User: The target is 5-hydroxyisourate hydrolase from Pseudomonadota.

Target sequence: MAVLTSHTLNGFDGTHAGFIPVRLINLTNQNCLFDTQMDAGGRLKETLDARLLSPEARYELVFETKDYWQNQDLIRARLHIMDEIIFRFSMPDREGHYHIPIIINPNSYSVWWSGD

Starting minibinder: SDYVTEADVKENERLKKELAEHGKKMTSKQLLEVRDRILALAKSISPILHEHMQNIFEFAEEHDMPDSALLNIAQMLLDNMEVVMIYILEKQQ

Structure prediction before any mutation:
Amino acid sequence: MAVLTSHTLNGFDGTHAGFIPVRLINLTNQNCLFDTQMDAGGRLKETLDARLLSPEARYELVFETKDYWQNQDLIRARLHIMDEIIFRFSMPDREGHYHIPIIINPNSYSVWWSGD
Amino acid sequence: SDYVTEADVKENERLKKELAEHGKKMTSKQLLEVRDRILALAKSISPILHEHMQNIFEFAEEHDMPDSALLNIAQMLLDNMEVVMIYILEKQQ
């Protein structure tokens, strides 16, 4: 089993960003491996069936941030065009742990993986 | 209350210049020293700004943010601090 983890932080006020919809798509075959939301503390942990993973496939982790920002009182935000954040990656180890934390702002984001 | 001095503006400018000229060659320890200076500058200006930037750097450490991403975050926070300083300076007039 592979494990995918993530954690979402609000980069404007330093709070954990909960309940953001998040999904994982296999771009090679368009299958959705999960479609869920971050928990109240902004955390995600999903176990992935290794039989559904291809080392050569490309995957896309999608964070749907539009509603999160629309529920915030943002002094600088008059126009919001960033509805989702997409991280495209591969999972060559079907038994690997992939940690993909993210900091979100109304007009920017920072996403990385902390490899193992 | 929030207040900006000429020394605060100059420190922000020095930090931005140091990261632009030397940031890619900085060791992890040097980047953490830059973080500490950013936090000190934020504290000089605004307790709320300091709290926000502290939380961001704590998150980066907790989640093993690589040095290249930490450099980008530091540069972004200095740009954001410059905008905040301009806003505060306008209200000080």

All structures and binding effects here are model predictions, so experiments might show otherwise.

What does the binder substitution H63E do?

Advisor: The modelled interface improves greatly, and H63E is kept. Like histidine, this glutamate on helix 3 hydrogen-bonds to target H7 and H99. It stops packing against H7 and now rests against target W112. A carboxylate may suit those histidines better, though the similar contacts leave the size of the gain unexplained.

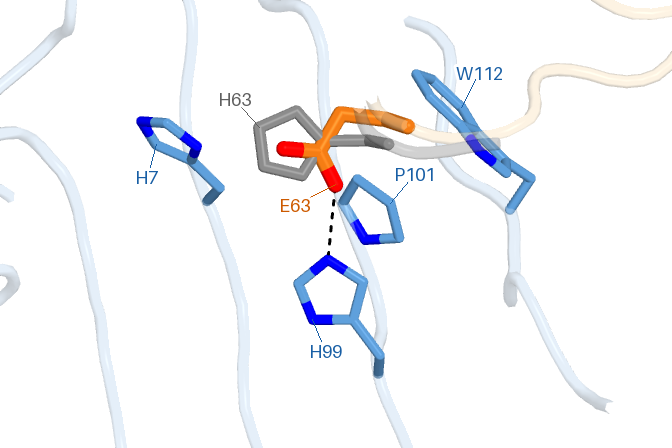
H63E, with the old side chain gray, the new one orange, and target H7, H99, P101 and W112 blue. Dashes in these pictures mark polar contacts in a single prediction; the text goes by what most predictions agree on, which may be fewer bonds.

User: What about adding M65A?

Advisor: M65A is predicted to boost binding substantially and is carried forward. This loop position touches target W112 with either side chain. With alanine, binder A69 also reaches W112, F59 meets target P101, and E63 gains a backbone hydrogen bond to target S114. Removing bulk probably lets the neighbours settle closer.

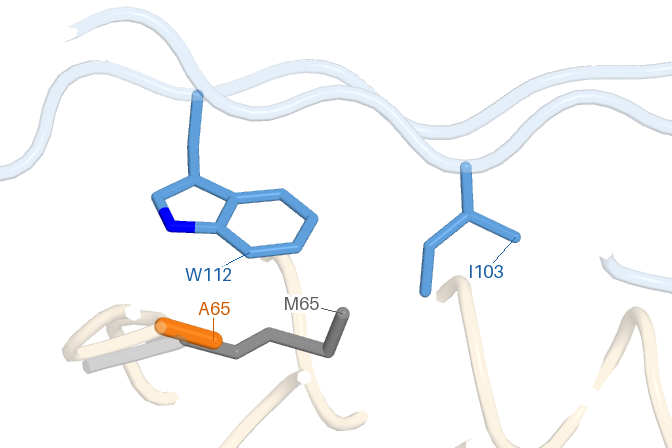
M65A beside target I103 and W112.

User: How does F59L fare?

Advisor: It underperforms the best design so far by a wide margin in silico, so F59 stays. From helix 3, the phenylalanine spans target H7, L9, P101, I103 and W112, whereas leucine reaches only L9. This largely nonpolar patch seems to need the broad ring.

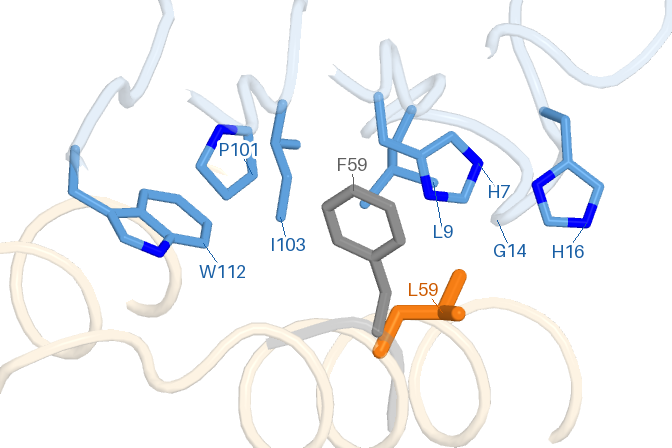
F59L among target H7, L9, P101, I103 and W112.

User: And I56V?

Advisor: The modelled interface improves, and I56V joins H63E+M65A in the best design so far. Isoleucine on helix 3 lies against target L9, G11 and G14; valine keeps L9 and G11. Glycines leave the target's backbone exposed, and a shorter side chain may fit more comfortably against it.

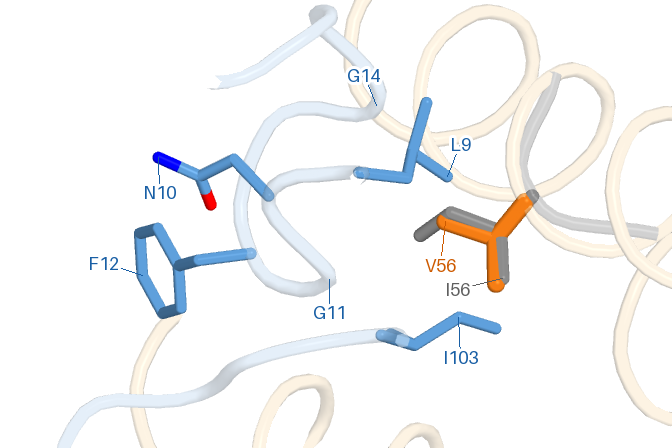
I56V near target L9, G11 and G14.

User: What happens with H52M?

Advisor: Predicted binding is about the same, so H52 remains. Methionine takes over histidine's contact from helix 3 to target D13, suggesting that the ring is dispensable. Elsewhere, binder F59 picks up target H16, while binder V83 loses target F12.

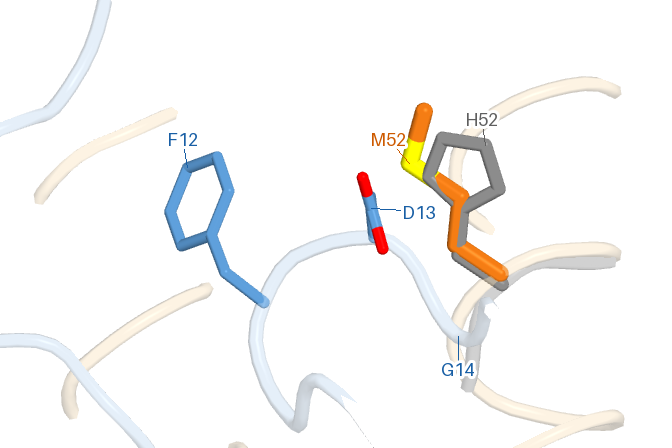
H52M with target F12, D13 and G14.

User: What does F59V do?

Advisor: The modelled interface deteriorates sharply, and the mutant is dropped. Valine retains target L9 but gives up H7, P101, I103 and W112. A new backbone hydrogen bond between binder A69 and target S110 does not compensate. As with leucine, hydrophobicity without the ring's reach appears insufficient.

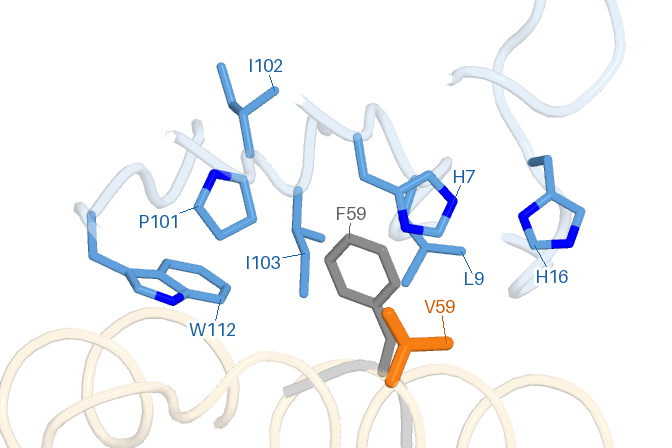
F59V facing target H7, L9, P101, I103 and W112.

User: How about Y87D?

Advisor: It performs on a par with the best design so far in silico and is not adopted. The tyrosine on helix 4 leans on target I75, while aspartate finds no lasting partner on the target. That nonpolar contact apparently contributes little.

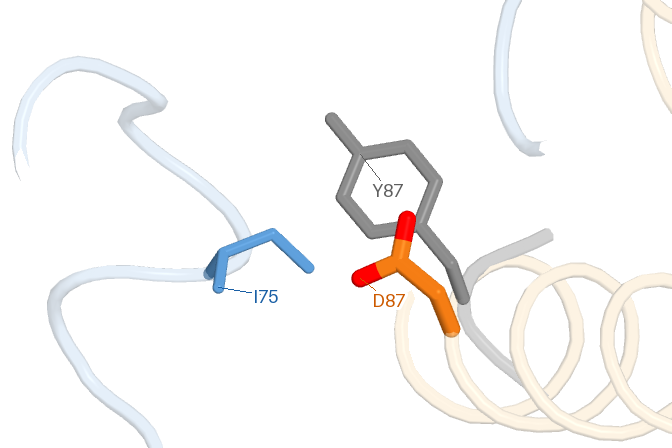
Y87D next to target I75.

User: What is the effect of V83E?

Advisor: Expected binding hardly changes, so V83 stays. Valine on helix 4 touches target F12, I75 and R76. Glutamate loses F12, keeps the others and forms salt bridges with target R76 and R78. The charge pairing may only offset the lost nonpolar contact and the cost of stripping water from a carboxylate.

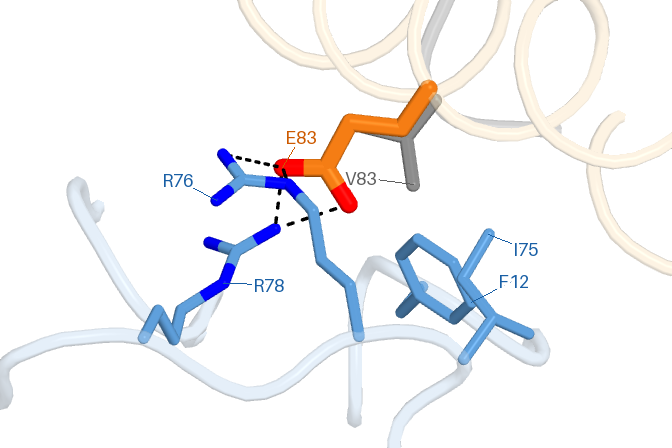
V83E with target F12, I75, R76 and R78.

User: And N55Q?

Advisor: This mutant holds level in silico and is set aside. Asparagine on helix 3 hydrogen-bonds to the backbone of target G14. The longer glutamine still touches G14 but lacks that bond, which therefore seems to matter little.

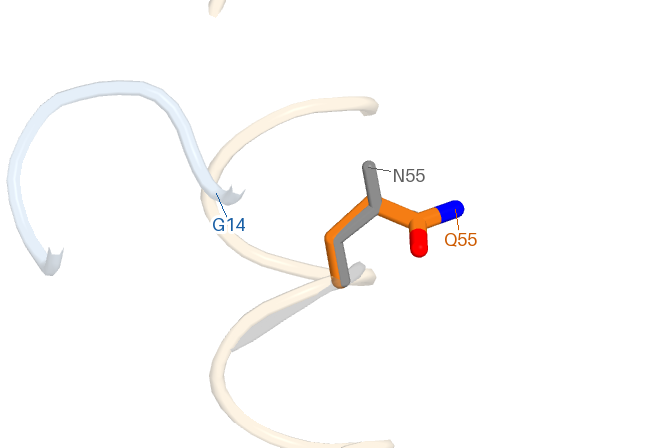
N55Q beside target G14.

User: How does N80L compare?

Advisor: N80L is predicted to diminish binding severely, so N80 is retained. From helix 4, asparagine hydrogen-bonds to target N105 and the backbone of target G11 while resting on F12. Leucine is similar in size and still meets F12, but its side chain cannot form these bonds, probably leaving polar target groups unsatisfied. Binder V83 and V84 also lose their contact with F12.

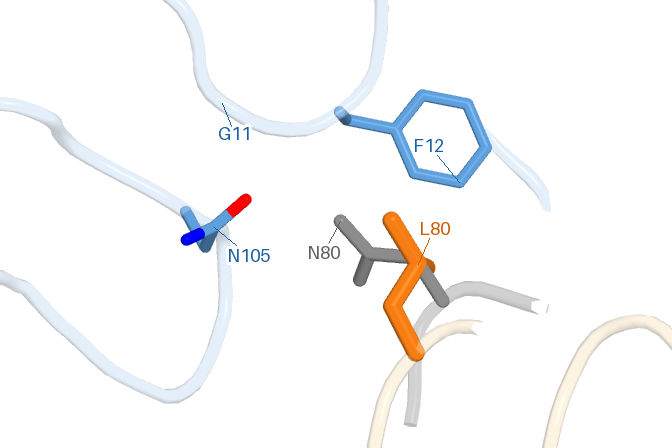
N80L amid target G11, F12 and N105.

User: What about H52N?

Advisor: The modelled interface is about as good as before, and H52 again stays. Asparagine sits against target D13, as histidine and methionine do, so this position appears tolerant of quite different chemistry.

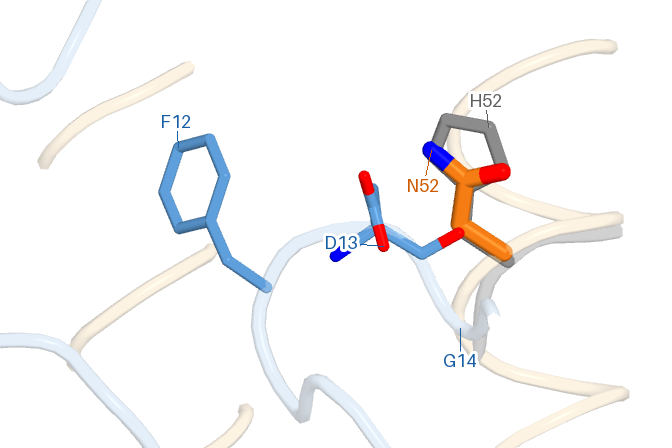
H52N near target F12, D13 and G14.

User: What comes of I73V?

Advisor: Predicted binding is essentially unchanged, and I73 is kept. Isoleucine on helix 4 contacts target I103 and W112, and valine reaches only I103. Meanwhile, binder V56 gains contact with I103 and binder A69 forms a backbone hydrogen bond to target S110, which may balance the loss.

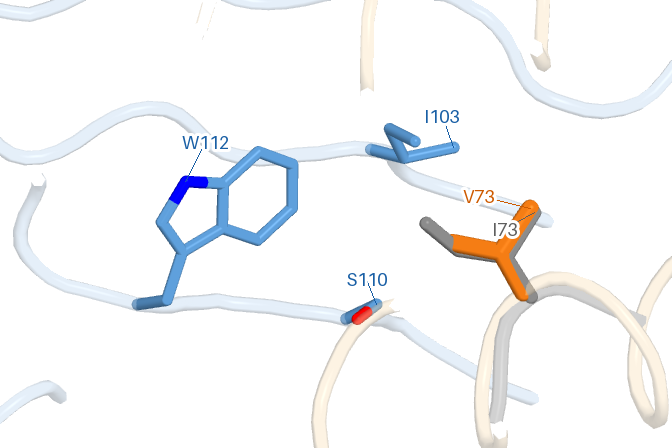
I73V with target I103, S110 and W112.

User: How does V84F do?

Advisor: It roughly matches the best design so far in silico and is not carried forward. Valine on helix 4 touches target F12, but phenylalanine makes no persistent target contact. The rings do not stack, and the original contact seems expendable.

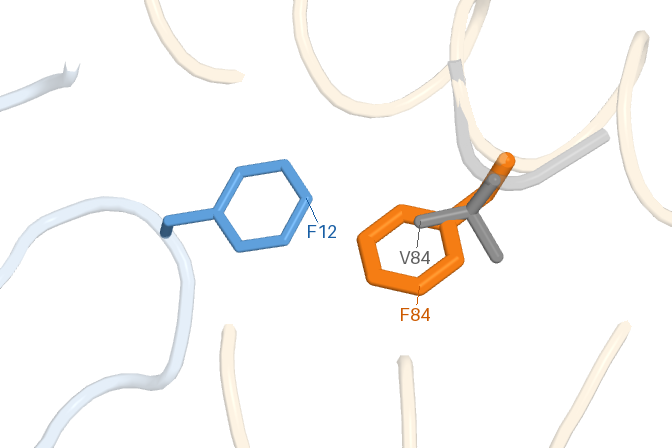
V84F alongside target F12.

User: And V56L?

Advisor: V56L underperforms in silico, so valine stays. Leucine keeps target L9 and G11 and extends to G14, as isoleucine does. Both larger residues touch more of the target yet fare worse, which suggests that space here is tight.

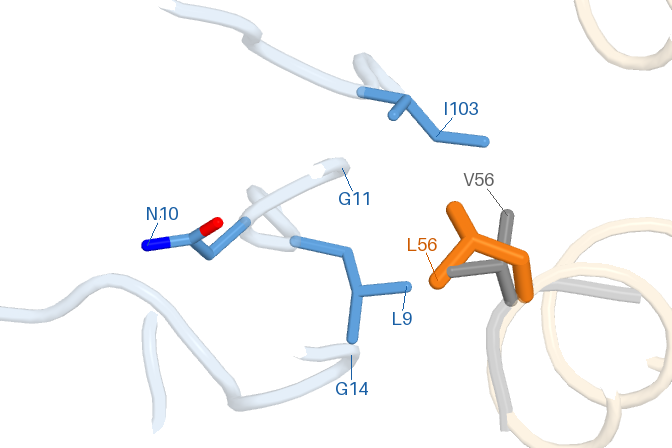
V56L facing target L9, G11 and G14.

User: What does D64G change?

Advisor: Computed binding barely moves, and D64 remains. Either residue in this binder loop only grazes target W112 and S114, which probably explains why removing the charge and adding flexibility has so little effect.

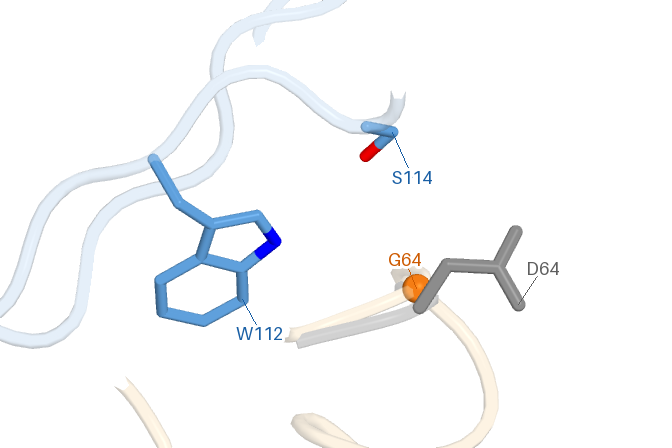
D64G near target W112 and S114.

User: What about E63H, which restores the starting residue?

Advisor: The modelled interface holds steady, so E63 stays. Histidine keeps the hydrogen bonds to target H7 and H99, the packing against P101 and W112, and the backbone bonds to W112 and S114, and it also lies against H7. Glutamate's large earlier advantage thus seems to depend on context, fading once M65A+I56V is present. The contacts do not clearly say why.

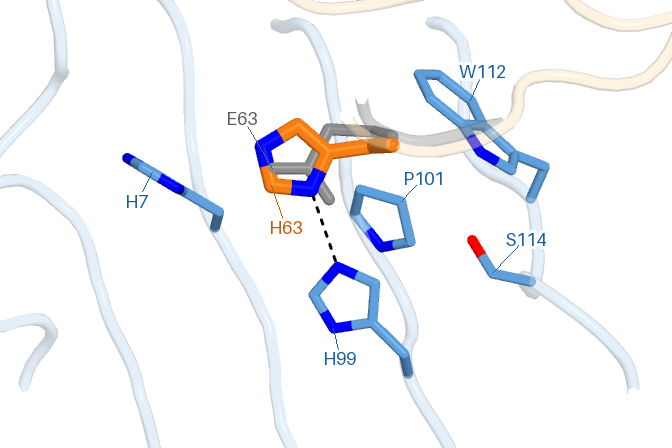
E63H among target H7, H99, P101, W112 and S114.

User: How does N80T turn out?

Advisor: It is predicted to diminish binding and is discarded. Threonine preserves the contact with target F12 and the hydrogen bond to N105 but misses the G11 backbone, and binder V84 loses F12. The setback is smaller than with leucine, consistent with each of asparagine's hydrogen bonds contributing.

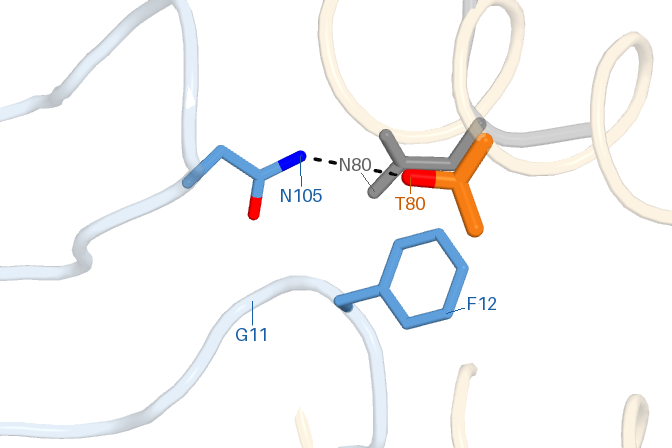
N80T with target G11, F12 and N105.

User: Which design is best overall?

Advisor: The one carrying I56V+H63E+M65A, which far outperforms the start in silico and has a confidently predicted interface.

Its sequence: SDYVTEADVKENERLKKELAEHGKKMTSKQLLEVRDRILALAKSISPILHEHMQNVFEFAEEEDAPDSALLNIAQMLLDNMEVVMIYILEKQQ

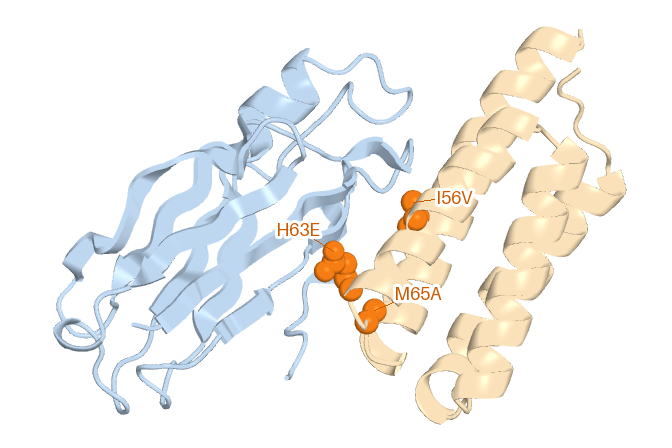
The whole complex, with the target pale blue, the binder pale orange and the side chains of I56V+H63E+M65A as orange spheres.

User: What does this target want from a binder?

Advisor: The predictions favor anchors at binder positions 59 and 80: a phenylalanine covering target H7, L9, P101, I103 and W112, and an asparagine bonding to target N105 and the G11 backbone. They also favor compact side chains, with valine at 56 against target L9 and G11, and alanine at 65 beside target W112. Position 63 is suited to a hydrogen-bonding partner for target H7 and H99. Glutamate does much better there in the starting design, but histidine matches it once V56 and A65 are in place.

Binder positions 52, 55, 64, 73, 83, 84 and 87 tolerate the substitutions tried, and even new salt bridges from 83 bring no predicted gain. The choices to avoid, by these predictions, are smaller aliphatic residues at 59, side chains that sacrifice hydrogen bonds at 80, and extra bulk at 56 or 65.